# Nanobody replacements against a DUF1858 domain-containing protein

The target is a DUF1858 domain-containing protein from Bacillota.

Target sequence: MMKIIQLNNSLYDICQKHPEVISIMSELGFTHINKPGLLQTAGKVMTIEKGCKMRGIPFDMVAKTFEQHGFTLMED

Starting nanobody (the binder), numbered sequentially along its chain: QVQLQESGGGLVQPGGSLRLSCAASGRTSNSDSYSWFRQAPGKEREFVATAFGDEDETFYADSVQGRFTVSRDNAKNTVYLQMNSLKPEDTAVYYCAILDEDDSGEYGLYWGQGTQVTVSS

All structures and binding effects described here are inferred by computation, and none has been measured.

## 1. What does D100L do in the binder's CDR3?

Prediction: D100L is expected to hurt, so the starting design remains the running best. Asp100 has no steady contact with the target, yet with leucine the binding pose becomes uncertain. The contacts do not explain this result.

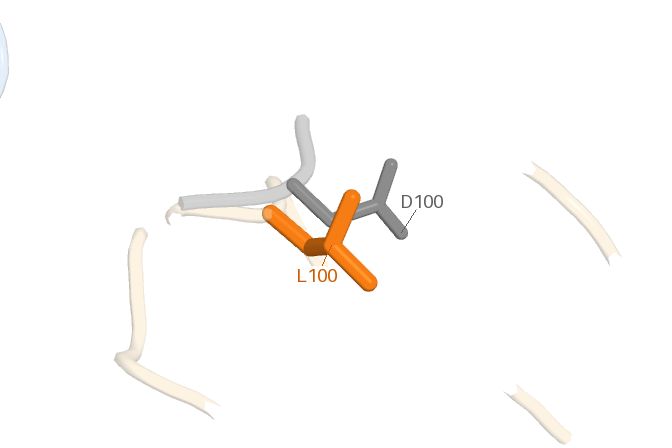
D100L overlaid on the earlier pose, with the old side chain gray and the new one orange; target residues, blue in the close-ups, are too distant to appear here. These views use one predicted model apiece and draw its polar contacts as dashes; some don't hold up in repeat predictions, and the text doesn't count them.

## 2. How do S35N, F52M, T58V and L99V fare across the three CDRs?

Prediction: Together they are expected to hurt and are dropped. In the running best, binder Phe52 rests against target His32, Leu38 and Met54, and binder Leu99 against target Gly37 and Leu38. Binder Ser35 and Thr58 only graze the target. The new design has no reliable pose, perhaps because two nonpolar contacts are reshaped at once, though no single replacement can be blamed.

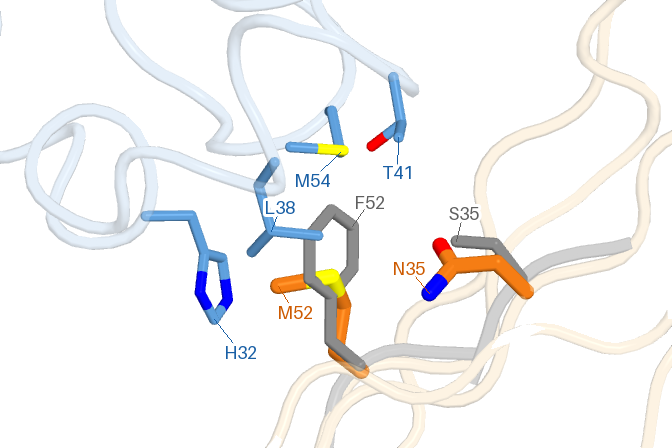
F52M and S35N overlaid on the earlier pose, with target His32, Leu38, Thr41 and Met54.

## 3. What happens with F52I in CDR2?

Prediction: This replacement is expected to hurt and is not kept. Isoleucine is hydrophobic, but shorter than phenylalanine and branched near the backbone. The pose becomes uncertain, which suggests that spanning target His32, Leu38 and Met54 depends on the ring's shape and reach.

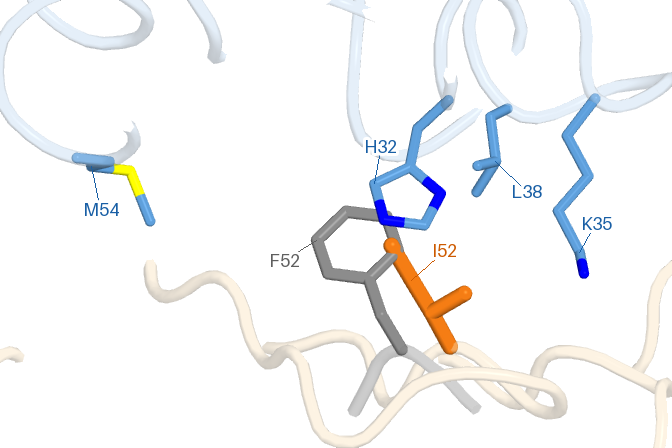
F52I with target His32, Lys35, Leu38 and Met54.

## 4. What about F52S at the same position?

Prediction: Serine is expected to hurt, and the binder keeps Phe52. No dependable pose emerges. A small polar side chain would probably leave bare much of the surface that the ring covers on target His32, Leu38 and Met54.

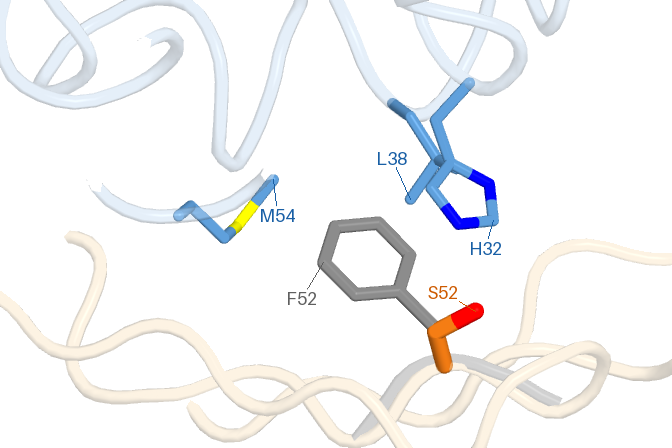
F52S overlaid on the earlier pose, with target His32, Leu38 and Met54.

## 5. How does S33D affect the design from CDR1?

Prediction: S33D is expected to help, and this design becomes the running best. Binder Ser33 lies against target Leu38, whereas Asp33 meets target Lys35 and forms a salt bridge with it. That lysine already pairs with binder Asp54 in the starting design, so a second negative partner is a likely source of the gain. Binder Glu57 also picks up contact with target Met54.

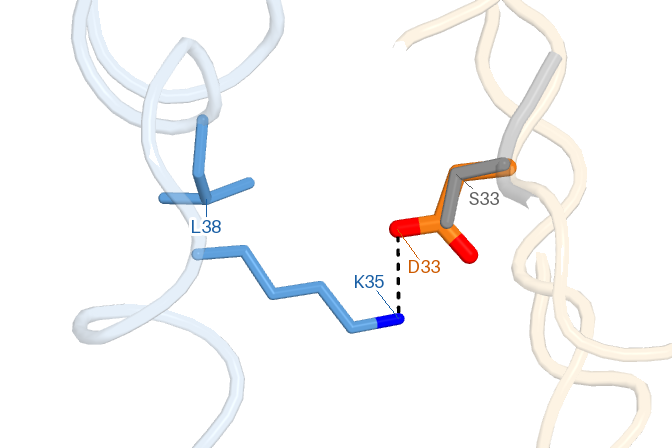
S33D with target Lys35 and Leu38.

## 6. What comes of shortening a CDR2 side chain with E57D?

Prediction: Little change is expected, and the running best keeps Glu57. Both acids hydrogen-bond to target His32, touch target Met54 and form a salt bridge with target Arg55. Aspartate also sits snugly against His32. The shorter side chain apparently reaches the same partners well enough.

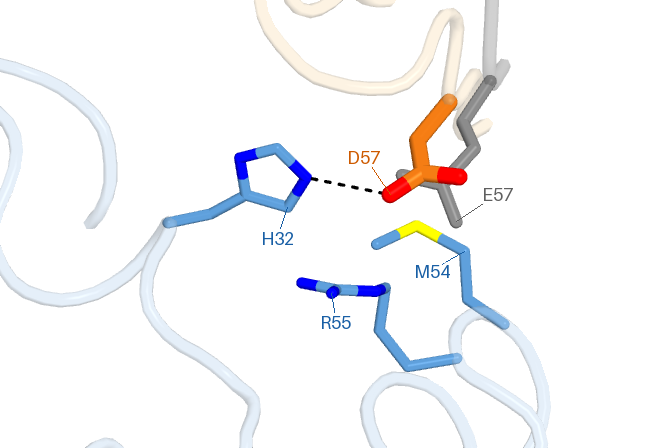
E57D with target His32, Met54 and Arg55.

## 7. How do E55G in CDR2 and Y107A in CDR3 work together?

Prediction: The pair is expected to hurt and is set aside. Binder Glu55 forms a salt bridge with target Arg55, and binder Tyr107 leans on target Pro36. Glycine and alanine remove most of the atoms involved, and the pose is left in doubt. Either loss could matter, as could glycine's added flexibility.

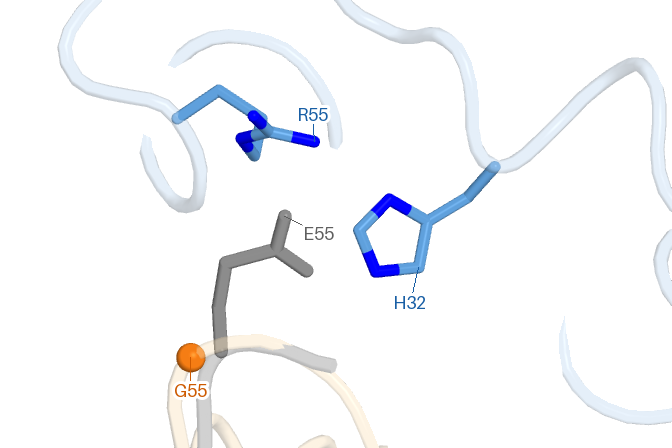
E55G overlaid on the earlier pose, with target His32 and Arg55.

## 8. What does E55H do on its own?

Prediction: E55H is expected to make little difference and is not adopted here. The salt bridge to target Arg55 gives way to a glancing contact from histidine. Meanwhile, target Met54 gains contact with binder Phe59 and loses it with binder Glu57. This salt bridge appears dispensable, perhaps because Glu57 also pairs with the arginine.

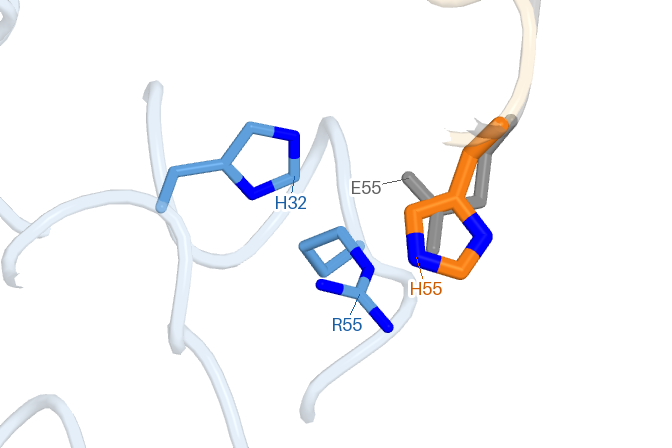
E55H with target His32 and Arg55.

## 9. What follows from D33P, F52Y, T58I and F59T in CDR1 and CDR2?

Prediction: This set is expected to hurt badly, so the running best stands. Proline removes the charge that binder Asp33 offers target Lys35. Threonine replaces binder Phe59, whose ring covers target Ala42, Val45, Met46 and Lys50. Tyrosine adds a hydroxyl to the binder's ring at 52, while binder Thr58 only skims target Met54. No reliable pose remains, and the damage could have several sources.

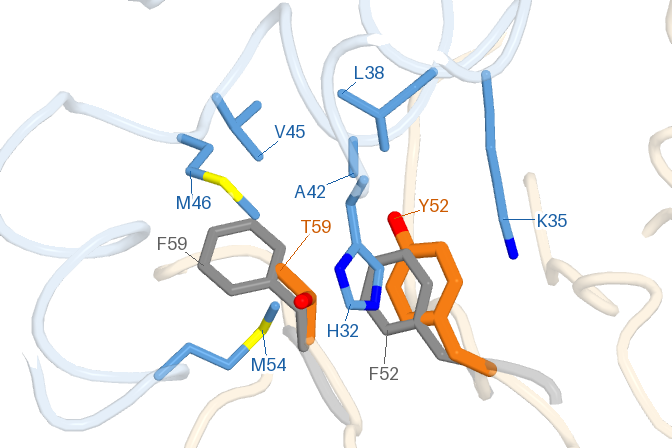
F52Y and F59T overlaid on the earlier pose, with target residues including His32, Leu38, Val45 and Met46.

## 10. How does a neutral amide fare in E55Q?

Prediction: The effect is expected to be negligible, and binder Glu55 stays. Glutamine keeps roughly the same shape without the charge, and merely brushes target Arg55. As with histidine, the salt bridge is lost at no evident cost.

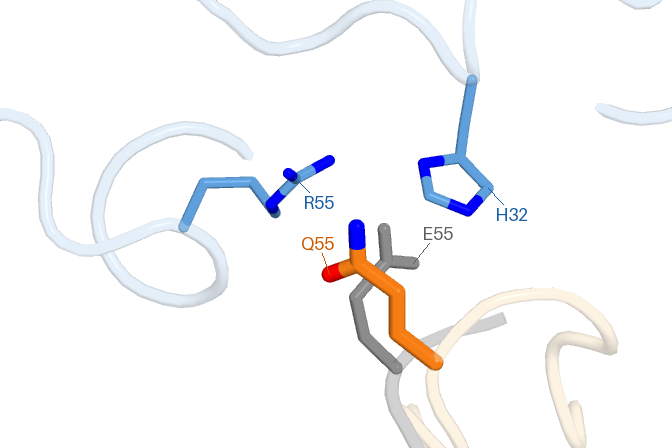
E55Q with target His32 and Arg55.

## 11. What is the combined effect of S31R, T50S, F52Y and Y107S?

Prediction: They are expected to hurt considerably, and none is kept. Binder Ser31 and Thr50 lightly touch target Lys35 and Ala42, respectively, so arginine at 31 could bring like charges together. The design also alters the binder's ring beside target Leu38 and removes the one beside target Pro36. Its pose is uncertain. F52Y now appears in two much poorer designs, but neither isolates it.

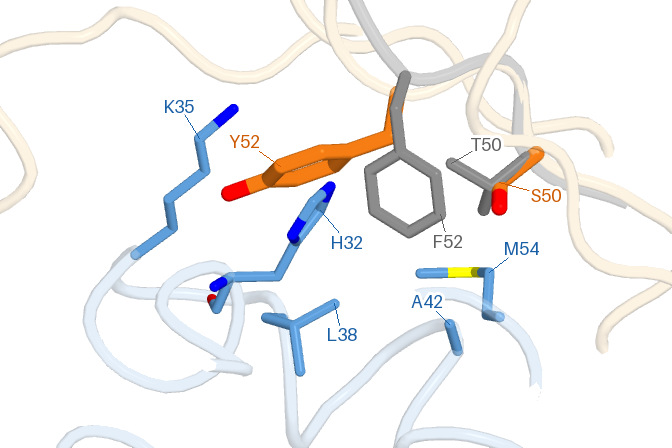
F52Y and T50S overlaid on the earlier pose, with target His32, Lys35, Leu38, Ala42 and Met54.

## 12. Where do S31D, D33Y, S35H and E55R take the design?

Prediction: The four are expected to hurt severely and are discarded. Tyrosine removes binder Asp33's salt bridge to target Lys35, and arginine at binder position 55 would face the target's own Arg55. Histidine adds bulk where binder Ser35 grazes target Thr41. Aspartate at 31 might suit the nearby lysine, but without a trustworthy pose the individual effects stay unresolved.

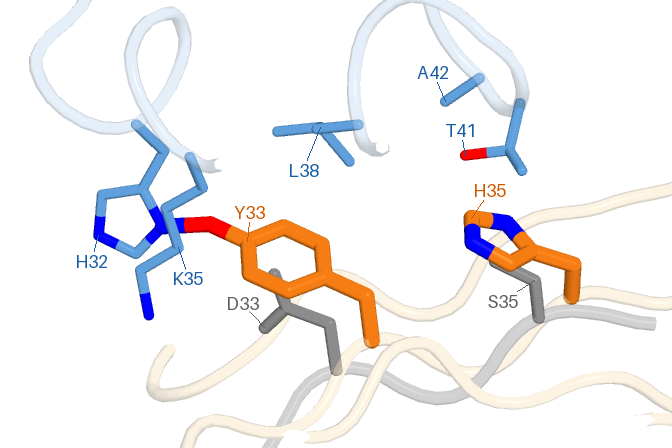
D33Y and S35H with target His32, Lys35, Leu38, Thr41 and Ala42.

## 13. What happens when D56G accompanies E57D in CDR2?

Prediction: The pair is expected to help, and both replacements join S33D in the running best. Binder Asp57 keeps the links to target His32, Met54 and Arg55 and fits closely against His32, as it does in design 6. Binder position 56 has no steady target contact before or after. Since E57D alone changes little, the gain seems to need Gly56, possibly because glycine lets the loop turn more easily.

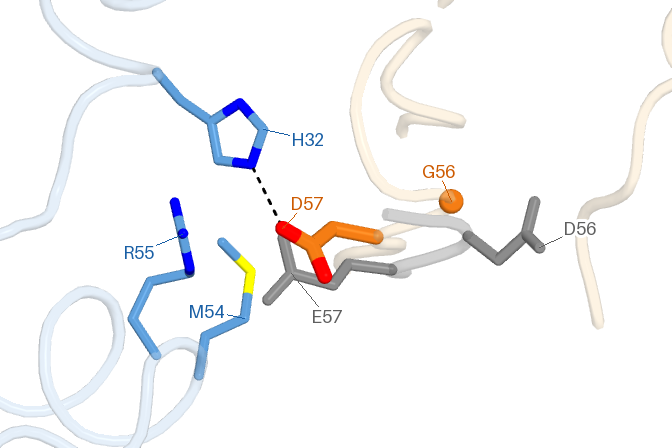
E57D and D56G with target His32, Met54 and Arg55.

## 14. How do F59W in CDR2 and L99S in CDR3 fare?

Prediction: This design is expected to hurt a great deal and is not carried forward. Tryptophan enlarges the binder ring that lies across target Ala42, Val45, Met46 and Lys50. Serine shrinks binder Leu99, which now touches target Pro36 and Gly37. The pose becomes unreliable, which could reflect crowding at one site, lost nonpolar contact at the other, or both.

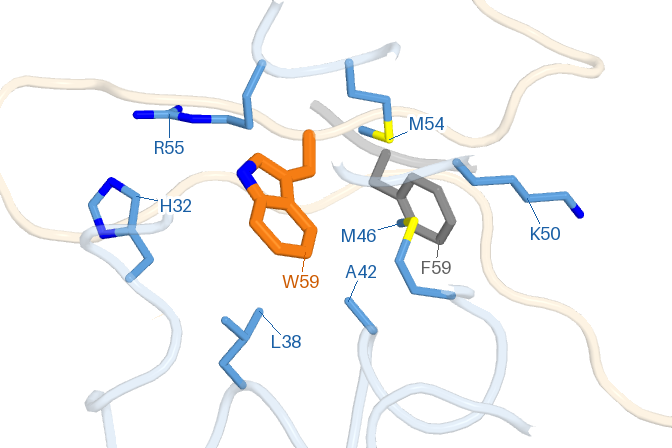
F59W with target residues including Ala42, Met46, Lys50 and Met54.

## 15. What do T50P in CDR2 and L99Y in CDR3 bring?

Prediction: These replacements are expected to hurt, leaving the running best unchanged. Binder Tyr99 keeps leucine's contacts with target Pro36 and Gly37 and also reaches target Gln40. Binder Pro50 grazes target Leu38, where threonine grazed Thr41 and Ala42. The binder shifts, so that its Ser35 and Phe47 leave target Thr41 and its Phe52 leaves target Met54. Those losses seem to outweigh the extra reach.

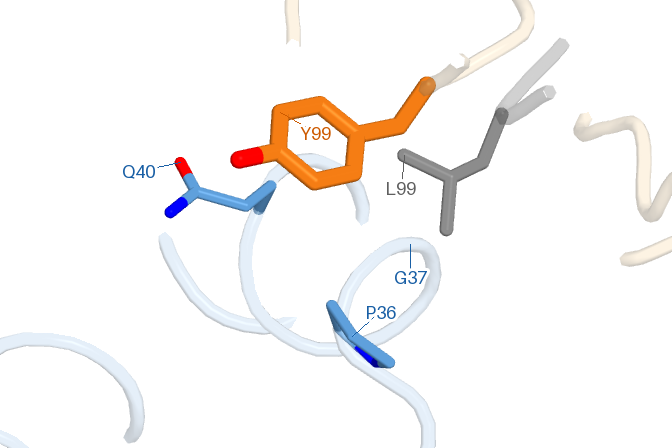
L99Y with target Pro36, Gly37 and Gln40.

## 16. How does the binder respond to G53T, E55D, F59L and L99I?

Prediction: The combination is expected to hurt greatly and is dropped. The pose moves, and binder Leu59 meets target Met54 and Arg55 instead of the patch from Ala42 to Lys50. Binder Asp55 hydrogen-bonds to target His32 in place of the Arg55 salt bridge. Binder Ile99 slides from target Pro36 toward Leu38, and binder Thr53 loses glycine's faint contact with target Lys35.

Some new contacts form, including binder Phe47 with target Met54. However, binder Ser35 and Phe37 leave target Thr41, and binder Ser31 loses its backbone hydrogen bond to target Lys35. The original seating appears to suit this surface better.

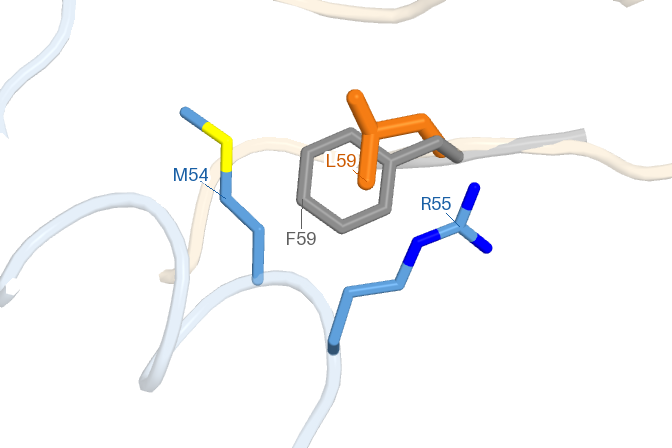
F59L with target Met54 and Arg55, the old binder overlaid on the new pose.

## 17. What results from F52G and D54L in CDR2?

Prediction: The two are expected to hurt substantially, and neither is retained. Glycine strips away the binder ring that meets target His32, Leu38 and Met54, while leucine cannot make binder Asp54's salt bridge to target Lys35. No credible pose is found. This fits the other results at position 52, although the lost charge may contribute.

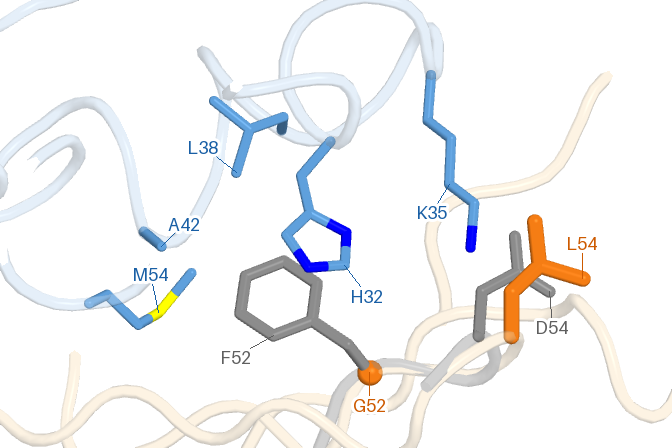
F52G and D54L overlaid on the earlier pose, with target His32, Lys35, Leu38, Ala42 and Met54.

## 18. What do L99P and Y107V do within CDR3?

Prediction: Together they are expected to help, and both enter the running best. Binder Pro99 preserves leucine's contacts with target Pro36 and Gly37. Binder Val107 touches target Pro36, with which Tyr107 no longer has steady contact by this stage. Compact nonpolar side chains may fit this target loop well, and proline may stiffen CDR3, but their contributions cannot be separated.

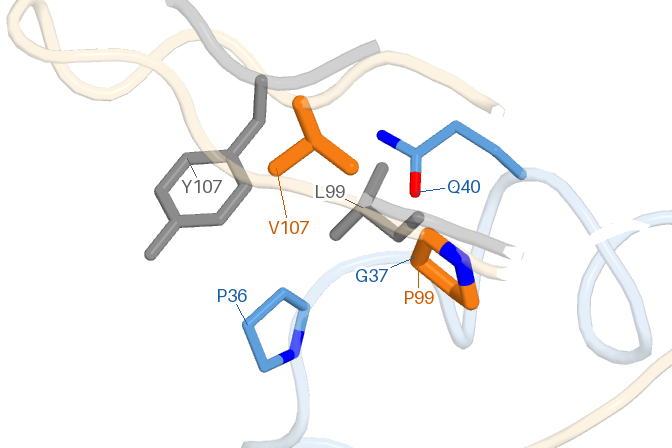
L99P and Y107V with target Pro36, Gly37 and Gln40.

## 19. How do N30D, S35D, E55H and D100N combine across the CDRs?

Prediction: The set is expected to help, and all four are carried forward. Binder Asp35 retains serine's contact with target Thr41 and adds a hydrogen bond. Binder His55 trades glutamate's salt bridge for a hydrogen bond and close contact with target Arg55. Binder Phe59 gains target Met54, while binder Pro99 loses target Pro36. Binder positions 30 and 100 have no steady contact before or after.

The new hydrogen bonds are plausible contributors, but no replacement is isolated here, and E55H alone makes little difference in design 8.

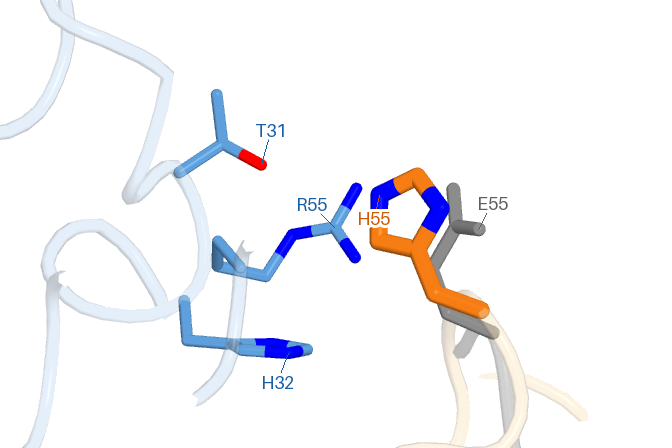
E55H with target Thr31, His32 and Arg55.

## Which design comes out best overall?

Design 19 is predicted to bind far better than the starting nanobody, and its modelled interface is well defined. It carries N30D, S33D, S35D, E55H, D56G, E57D, L99P, D100N and Y107V.

Final sequence: QVQLQESGGGLVQPGGSLRLSCAASGRTSDSDDYDWFRQAPGKEREFVATAFGDHGDTFYADSVQGRFTVSRDNAKNTVYLQMNSLKPEDTAVYYCAIPNEDDSGEVGLYWGQGTQVTVSS

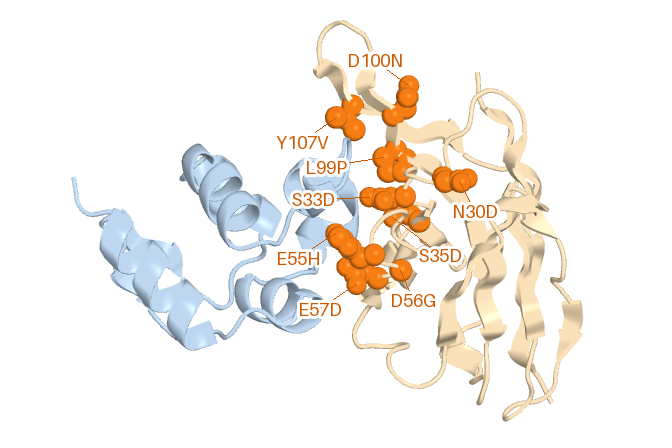
The final complex, with the target pale blue, the binder pale orange and side chains that differ from the start shown as orange spheres.

## What does this target want from a binder?

The predictions favor phenylalanines over the target's nonpolar helical surface. Binder Phe52 covers target His32, Leu38 and Met54, and binder Phe59 spans target Ala42, Val45, Met46, Lys50 and Met54. Framework Phe37 and Phe47, with CDR3 Leu109, gather around target Thr41.

They also favor acids facing the target's positive charges: binder Asp33 and Asp54 at Lys35, Asp57 or Glu57 at Arg55, and Asp62 at Lys50. S33D is the only replacement predicted to help by itself. Binder position 55 tolerates glutamate, glutamine or histidine. Favored combinations include binder Gly56, a hydrogen-bonding Asp35 at target Thr41, and compact Pro99 and Val107 against the target's Pro36–Gly37 loop.

The predictions argue against isoleucine or serine at binder position 52 and leucine at 100. With less certainty, because these changes come only in groups, they also disfavor other replacements of Phe52 or Phe59, arginine facing target Lys35 or Arg55, and changes that pull the binder away from target Thr41.